# Side-chain swaps in a minibinder against a Pseudomonadota cytoplasmic protein

The starting design is a 65-residue helical minibinder that lays its third helix across the target, with support from its second. The target is a cytoplasmic protein from Pseudomonadota, or possibly one domain of it. All structures here are modelled, and every effect on binding is a prediction drawn from them, not a measurement.

Target sequence: MSQKFASMDELFEALSHSAFRSKFRLSYADRTYAETRNDELLKKHAKEILHDRIGSANPKNDGKQTPYKGHPIFTAQHATGCCCRGCLYKWHGIDKGRELTEEELNTLSDVILEWIHRDLQKPTPKKRVRKGETLDLFDQD

Starting design: NEYDRQFMRAYRRIMRRLKSRRARRRFRKQFDKEYRVYKNGDEGDLFDFMMFMMYMMDDAEEEFQ

Modelled complex:
């Protein structure tokens, strides 16, 4: 539970009203990755990413610490407002200027996993062709 | 203010990078909605809008390539 919303459902309802946050979807590659990992491992990685990239009181280059793609956790962070300290303040009521607590890391990682699980319930997106790739894109076997 | 000038420069840059009329219309509609939230909101809404604009710039750059 965040300090801003009484339940995970209330948080996701609020996020659904944001045109920006509600547009994120896992890519084909990210769904494949997420479907092949257990939740314990995903949560561990989410906690590590949150701690290492935005967990300090004043993260270096805050706002640029979370990539937009390349891992399902990164996409989930953007979709849930866990991508920078300003976003944590707005969407989760977590003050800037202090280190994230273990309880906050646990709560935020649970939000991230819940978003991933909800997105996995949606239809699989089309596989995208990589720019500049010629052989890898056409070897489907 | 200075943020508004930066956002308008970013807006124009994104519009130049988007290749279709449909993409530009969708971005404009979303920008207007998100900008209104930022203008009527607090520091948290500013950061949320900044992240939106950074995402749209990155997305437009990817499609431009």
């Amino acid at each position: 539970m965040s300090q801003k919303f009484a339940s995970m459902d209330e948080l996701f309802e609020a996020l659904s009203h944001s045109a920006f946050r509600s547009k994120f979807r896992l890519s084909y590659a990210d769904r494949t990755y997420a479907e092949t990992r257990n939740d314990e491992l995903l949560k561990k990685h989410a906690k590590e990413i949150l701690h290492d990239r935005i967990g300090s009181a004043n993260p270096k280059n805050d706002g640029k610490q979370t990539p937009y793609k390349g891992h399902p956790i990164f996409t989930a962070q953007h979709a849930t407002g866990c991508c920078c300290r300003g976003c944590l303040y707005k969407w989760h009521g977590i003050d800037k200027g202090r280190e994230l607590t273990e309880e906050e890391l646990n709560t935020l990682s649970d939000v991230i996993l819940e978003w991933i699980h909800r997105d996995l319930q949606k239809p699989t997106p089309k596989k995208r062709v990589r720019k500049g790739e010629t052989l890898d894109l056409f070897d489907q076997d | 203010n200075e943020y508004d000038r930066q956002f308008m420069r970013a807006y124009r840059r994104i519009m130049r990078r988007l290749k279709s009329r449909r993409a530009r219309r969708r971005f404009r509609k979303q920008f207007d909605k998100e900008y209104r939230v930022y203008k009527n909101g607090d520091e948290g809404d500013l950061f949320d809008f900044m992240m939106f604009m950074m995402y749209m710039m990155d997305d437009a750059e990817e499609e431009f390539q």

Early in helix 3, binder E43, D45 and D48 form salt bridges with target K96, K90 and R21, respectively. D48 also hydrogen-bonds to target W91, and binder F47 rests against target G86 and K96. Further along, binder M51 sits against target G63, C83, C84 and C87, and binder M54 against target G63 and K64. Binder F52, Y55 and D58 together cover the target's aromatic F20, F24 and Y68, while binder E62 pairs with target K69. From helix 2, Q30 hydrogen-bonds to target K23, and E34 to the backbone of target F20. Each candidate below applies its swaps to the running best, initially this design, and is compared with it.

(1) D59N replaces an aspartate on binder helix 3 that has no lasting contact with the target. Predicted affinity increases sharply, and the candidate becomes the running best. N59 itself only grazes target Y68. Elsewhere, target K23 gains a hydrogen bond with binder Y55 and a salt bridge with binder E63, while the backbone hydrogen bond between Y55 and target Y68 is lost. The benefit is probably indirect: removing a charge from this very acidic stretch may steady the helix and let neighbouring side chains settle around K23.

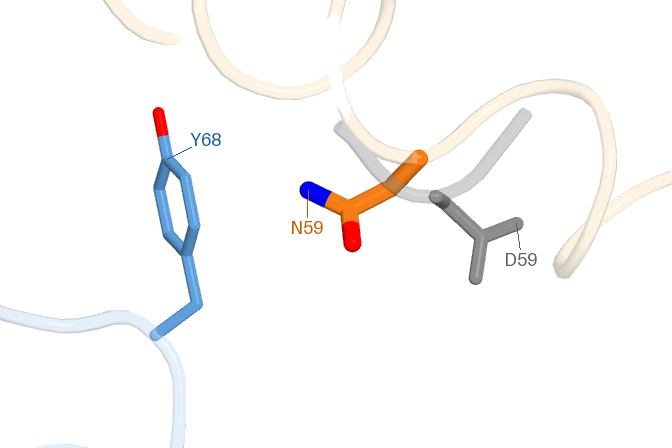
D59N beside target Y68, with the old side chain in gray, the new one in orange and the target residue in blue. In every panel, a dashed line is a polar contact in that particular model; the text counts only contacts that most of the models share.

(2) F47L puts leucine in place of the helix 3 phenylalanine that lies against target G86 and K96. The modelled interaction gets much weaker, so F47 stays. Leucine still meets G86 but no longer reaches K96, and binder D58 loses its contact with target Y68. A broad, flat ring can cover both the backbone exposed at a glycine and the hydrocarbon stem of a lysine, which the smaller, branched leucine apparently cannot do here.

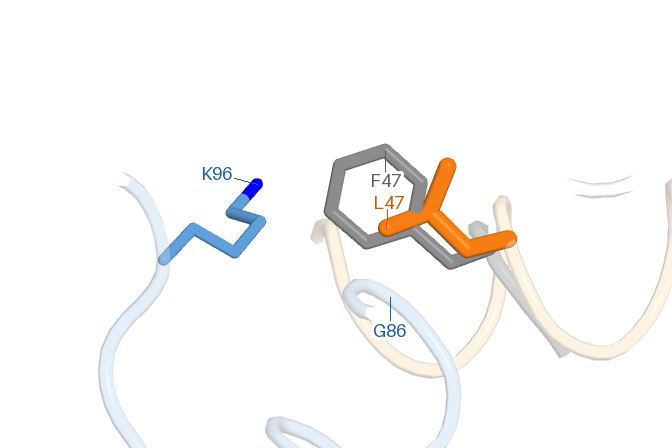
F47L with target G86 and K96.

(3) K33Y changes a helix 2 lysine that only brushes target A19. Predicted affinity is essentially unchanged, and the swap is not kept. The tyrosine sits more fully against A19, and binder Y55 recovers its backbone hydrogen bond with target Y68. These additions bring no evident benefit, perhaps because an alanine offers a large ring little surface to bury.

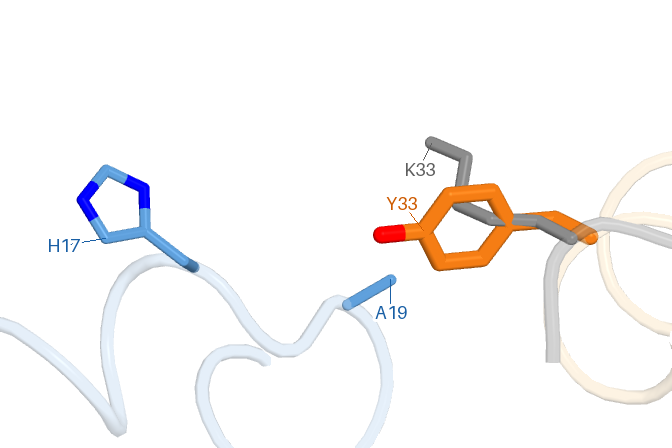
K33Y with target H17 and A19.

(4) Q30K places a positive charge on helix 2, where the glutamine of the running best lightly touches target A19 and F20. By the model, this candidate is far less likely to bind, and it is set aside. The lysine finds no stable partner, although the backbone hydrogen bond between binder Y55 and target Y68 returns. A likely explanation is that a charged amine suits neither the nonpolar A19 and F20 nor the like charge of nearby target K23.

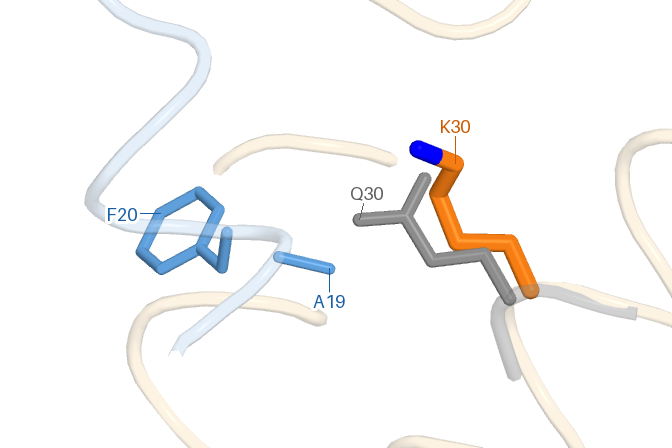
Q30K with target A19 and F20.

(5) Q30M exchanges the same glutamine, with its light hold on target A19 and F20, for methionine. The modelled interaction gets stronger, and M30 joins N59 in the running best. Methionine nestles against target A19, F20 and K23. Binder E34 adds a hydrogen bond to the A19 backbone and a contact with F20, and binder E63 now lies along K23. Read together with Q30K, this suggests that the site prefers a flexible, nonpolar side chain that can be buried without the cost of stripping water from a polar tip.

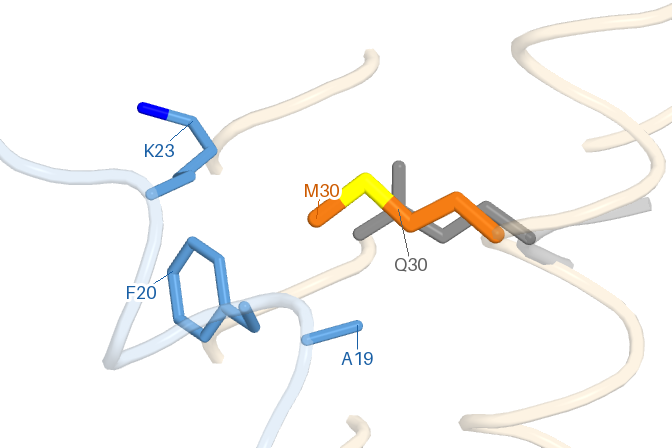
Q30M with target A19, F20 and K23.

(6) E63K reverses the charge of a glutamate near the end of helix 3 that leans on target K23 and forms a salt bridge with it. Predicted affinity decreases, and E63 is retained. The new lysine makes no sustained contact, and target K23 also loses its interactions with binder M30 and Y55. An added contact between binder M51 and target F20 does not make up for this. The glutamate may hold K23 where other binder residues can reach it, whereas a lysine would repel it.

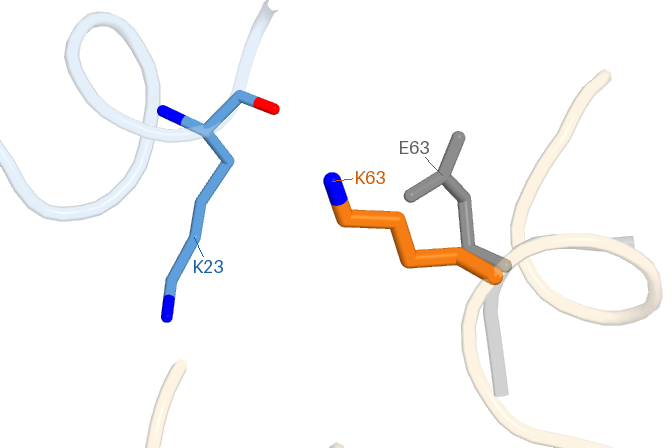
E63K with target K23.

(7) M51S+D58E alters two helix 3 residues: the methionine set against target G63, C83, C84 and C87, and the aspartate resting on target Y68. The model rates the candidate more likely to bind, and both swaps enter the running best. S51 gives up the methionine's packing for a hydrogen bond to target R21, while E58 stays on Y68. Binder Y55 regains its backbone hydrogen bond with Y68, and binder E34 loses its packing against target F20. A small polar group may fit better beside the arginine, and the longer glutamate may meet Y68 more comfortably, but the gain cannot be assigned to either swap alone.

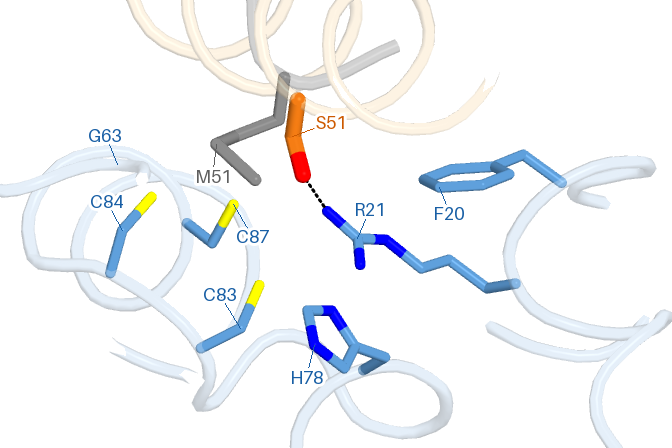
M51S with target F20, R21, G63, H78, C83, C84 and C87.

(8) K33V+E63Y replaces the helix 2 lysine, which by now rests against target A19, and the glutamate paired with target K23. The modelled interaction is about as strong as before, and neither swap is carried forward. V33 falls out of contact, while Y63 lies against target F20 and F24 and hydrogen-bonds to the F20 backbone. Binder M56 picks up F20 as well. Binder Y55 gains target H78 but loses K23 and its backbone hydrogen bond with target Y68. New aromatic packing seems to offset the lost network around K23, though the two swaps are not separated here.

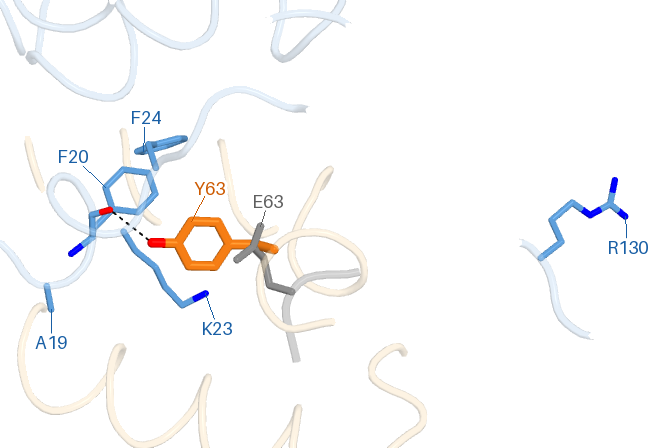
E63Y with target A19, F20, K23, F24 and R130.

(9) E62D shortens a glutamate late in helix 3 that, in the running best, only skims target K69 and R128. Predicted affinity holds level, and E62 remains. The aspartate keeps a faint contact with K69. With the negative charge preserved and the contact already loose, side-chain length probably matters little.

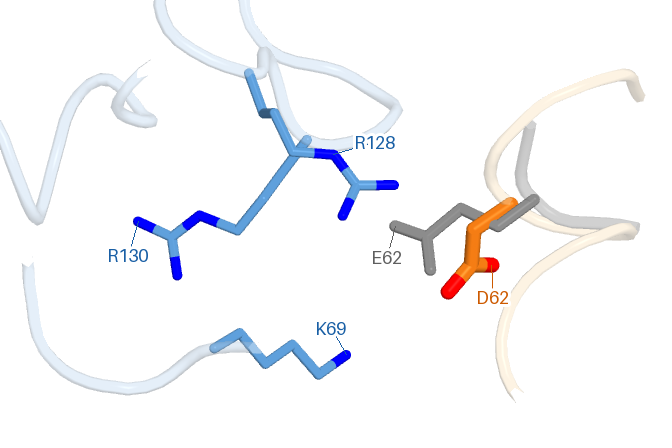
E62D with target K69, R128 and R130.

(10) E34R substitutes arginine for the helix 2 glutamate that hydrogen-bonds to the backbone of target F20. The candidate is much less likely to bind, by the model, and is dropped. The binder can no longer be placed reliably on the target, so no new contacts can be described. Plausibly, a long cationic side chain is unwelcome near target R21 and K23, and it also cannot accept a backbone hydrogen bond as a carboxylate can.

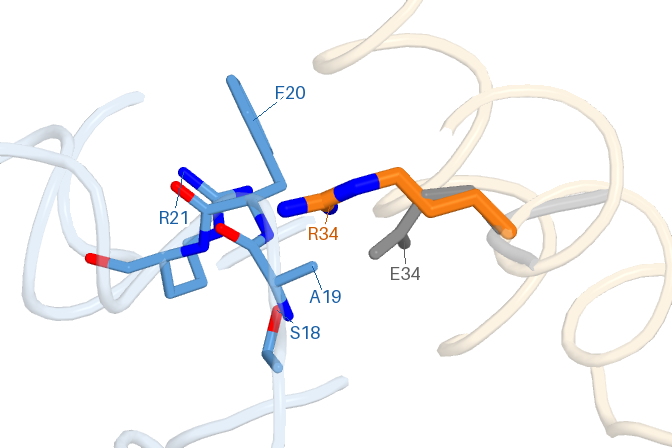
E34R, with the variant laid onto the earlier design's pose, beside target S18, A19, F20 and R21.

(11) K33A trims the lysine lying against target A19 to a methyl group. There is no appreciable change in predicted affinity, and the running best keeps K33. Alanine does not engage the target, and binder M30 loses its contact with target F20. Since tyrosine, alanine and, in a paired swap, valine all fare about as well as lysine, position 33 appears to contribute little.

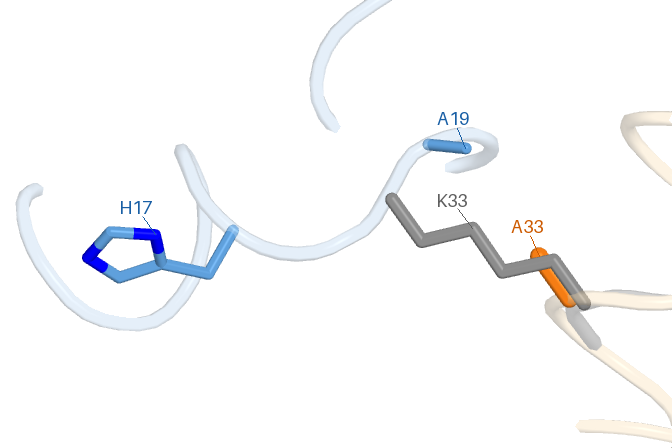
K33A with target H17 and A19.

(12) E58Y introduces an aromatic ring at the helix 3 glutamate that contacts target Y68. The model finds the candidate about equally likely to bind, so E58 stays. The tyrosine also lies against Y68, but binder M54 loses its contact with target G63 and a backbone hydrogen bond with Y68. Either side chain seems able to cover the target's ring, and any advantage of aromatic pairing may be cancelled by the losses at M54.

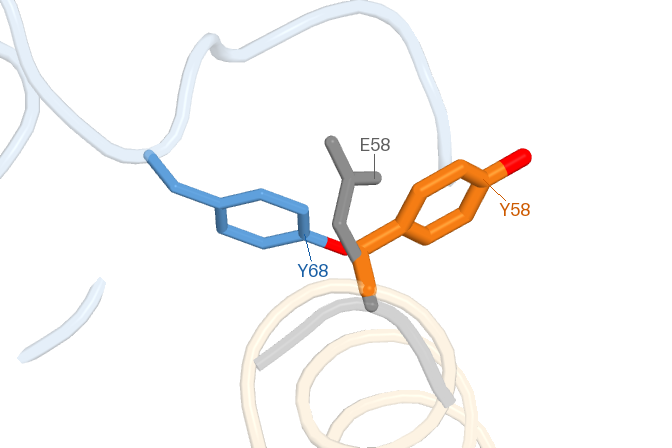
E58Y with target Y68.

(13) E62P puts proline at the helix 3 position that loosely approaches target K69 and R128. The modelled interaction gets weaker, and the swap is discarded. Proline has no regular contact with the target, and the binder shifts its position. Binder M54 loses its backbone hydrogen bond with target Y68, and binder Y55 lets go of target K23. Because aspartate is tolerated here, the likely cause lies in the backbone: proline lacks the amide hydrogen that a helix needs and may distort the end of helix 3.

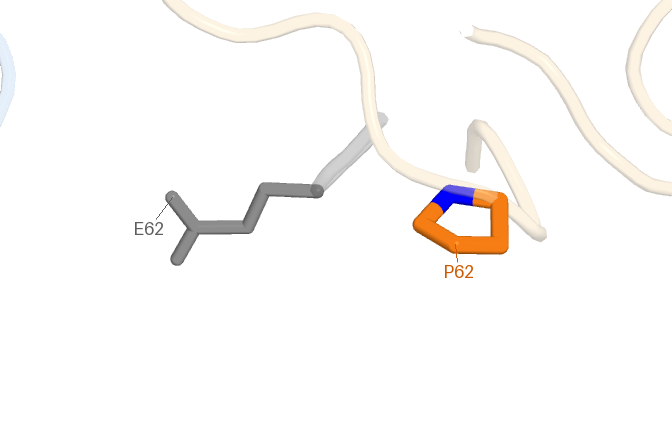
E62P, with the old binder laid onto the new pose and no target residue close enough to draw.

(14) S51V replaces the serine that hydrogen-bonds to target R21 with a branched, nonpolar residue. Predicted affinity decreases, leaving S51 in place. Valine touches target F20 and C87 but cannot make the hydrogen bond. Binder E34 and D45 gain packing against target F20 and K90, respectively, while binder M30 loses F20, binder F47 loses target Y89, and binder M54 loses its backbone bond with target Y68. This single swap supports the idea that a small hydroxyl-bearing residue suits the site better than added nonpolar bulk.

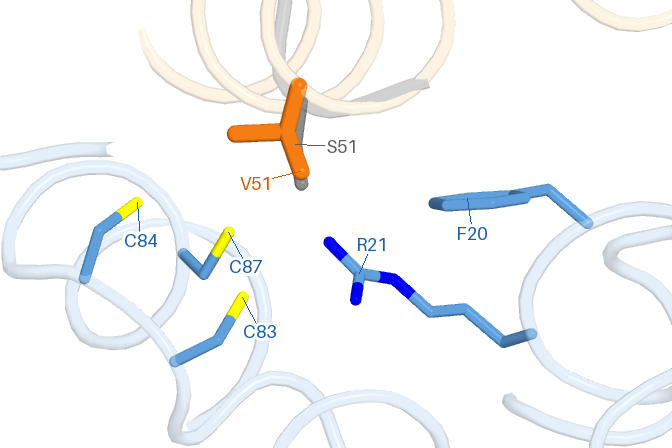
S51V with target F20, R21, C83, C84 and C87.

(15) E61R reverses the charge of a helix 3 glutamate that does not engage the target. The modelled interaction is neither clearly stronger nor weaker, and the running best stands. Arginine finds no partner either. The contrast with E63K and E34R suggests that charge matters mainly where a side chain faces the target's basic residues.

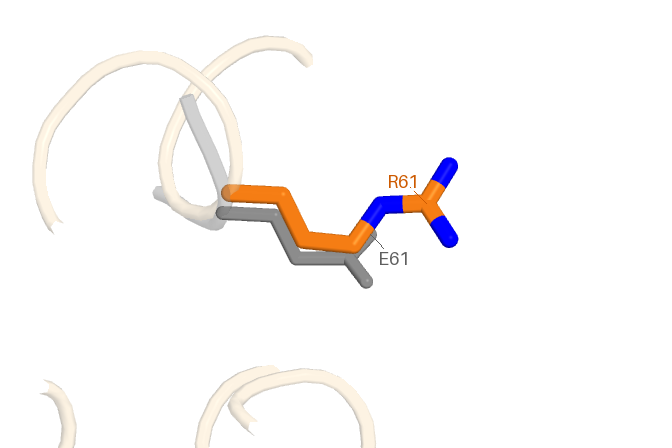
E61R, with no target residue near enough to be shown.

(16) Q65D changes the binder's last residue, which lies beyond helix 3 and has no persistent target contact. Predicted affinity stays about the same, and the swap is not adopted. The aspartate also remains unpaired, although target R130 is in the vicinity. The chain end is probably too mobile to hold a salt bridge.

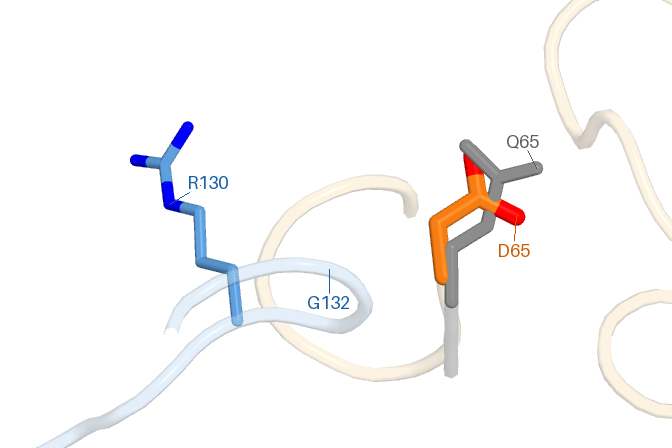
Q65D with target R130 and G132.

(17) Y55R swaps out the helix 3 tyrosine that sits among target F20, K23, F24 and Y68, with a hydrogen bond to K23 and a backbone hydrogen bond with Y68. Predicted affinity decreases steeply, and Y55 is kept. The model yields no dependable arrangement of the complex, so the reason must be inferred from the tyrosine's surroundings. Arginine probably fails to fill the aromatic cluster as the ring does, and it brings a positive charge next to K23.

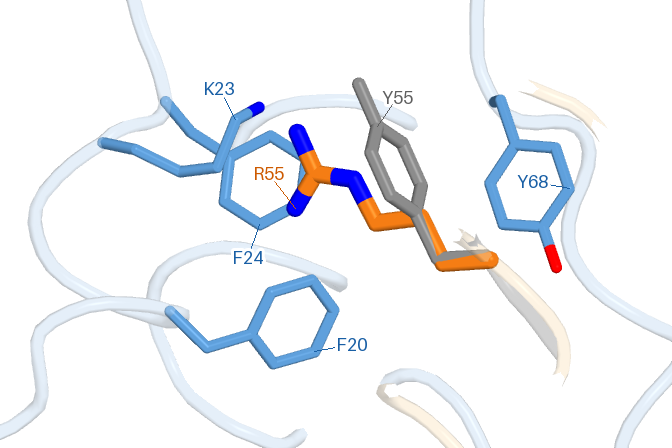
Y55R, with the variant laid onto the earlier design's pose, among target F20, K23, F24 and Y68.

(18) D45G removes the side chain of the aspartate early in helix 3 that forms a salt bridge with target K90. By the model, the candidate is less likely to bind, and it is not taken further. Glycine makes only a glancing contact with K90, and a restored salt bridge between binder E43 and target K96 does not compensate. The cost may come from leaving K90 without this partner, from glycine loosening the helix, or from both.

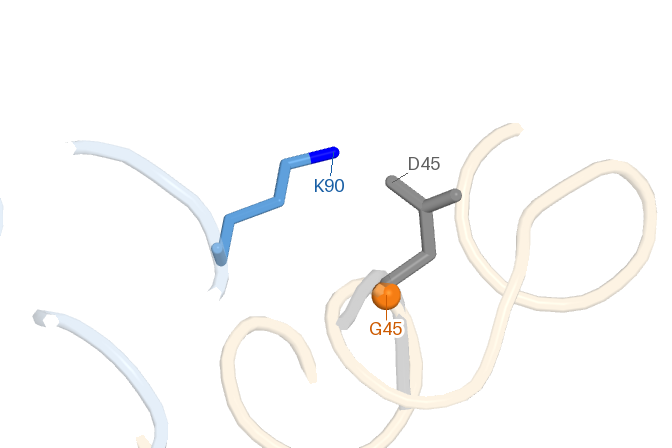
D45G with target K90.

(19) E34V+D45W replaces two acidic binder residues, the glutamate bonded to the backbone of target F20 and the aspartate paired with target K90. Predicted affinity changes little, and the running best is unaltered. V34 only brushes target A19 and F20. W45 lies against target K90 and W91, while binder D48 loses its packing against K90. Tryptophan may replace the salt bridge with surface contact, and the result hints that E34R suffers from more than a missing hydrogen bond. Neither swap is tested alone, however, so a gain at one site could mask a loss at the other.

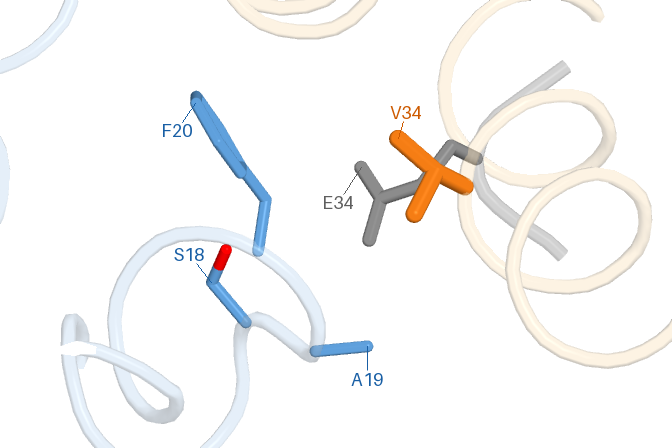
E34V with target S18, A19 and F20.

The best design overall is candidate 7, which carries Q30M+M51S+D58E+D59N relative to the start. Its predicted affinity is far higher than that of the starting design, and its interface is modelled with confidence.

Final design: NEYDRQFMRAYRRIMRRLKSRRARRRFRKMFDKEYRVYKNGDEGDLFDFMSFMMYMMENAEEEFQ

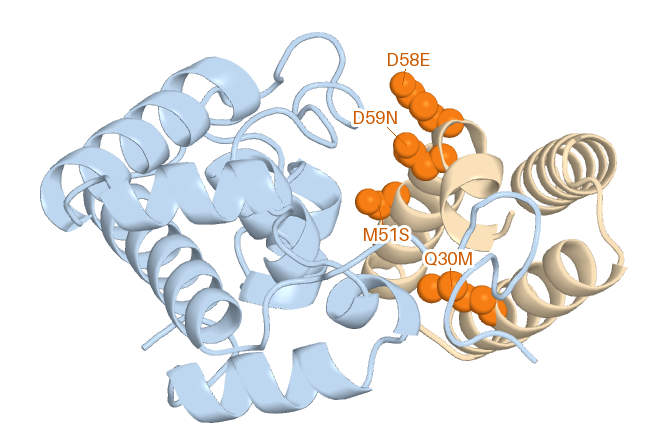
The whole final complex, with the target in pale blue, the binder in pale orange and the side chains that differ from the start as orange spheres.

The predictions favor a binder that anchors helix 3 with aromatic rings: tyrosine at 55, among target F20, K23, F24 and Y68, and phenylalanine at 47, across target G86, Y89 and K96. Between them, a small hydrogen-bonding serine at 51, facing target R21, is preferred to valine. Binder D48, F52 and M54 also line this face, although no swap tests them. On helix 2, a flexible nonpolar methionine at 30 suits target A19 and F20. At binder position 59, neutral asparagine is strongly favored over aspartate even though it hardly meets the target.

Around this core the target is rich in lysine and arginine, and the predictions support acidic binder residues at 34, by the backbone of target F20, at 45, by target K90, and at 63, by target K23. Uncharged alternatives at these positions, tried only in paired swaps, merely break even. Binder positions 33, 61 and 65 tolerate the changes tried, as do 58 with tyrosine and 62 with aspartate. The model disfavors positive charge at 30, 34, 55 and 63, leucine in place of the ring at 47, and the helix-weakening residues glycine at 45 and proline at 62.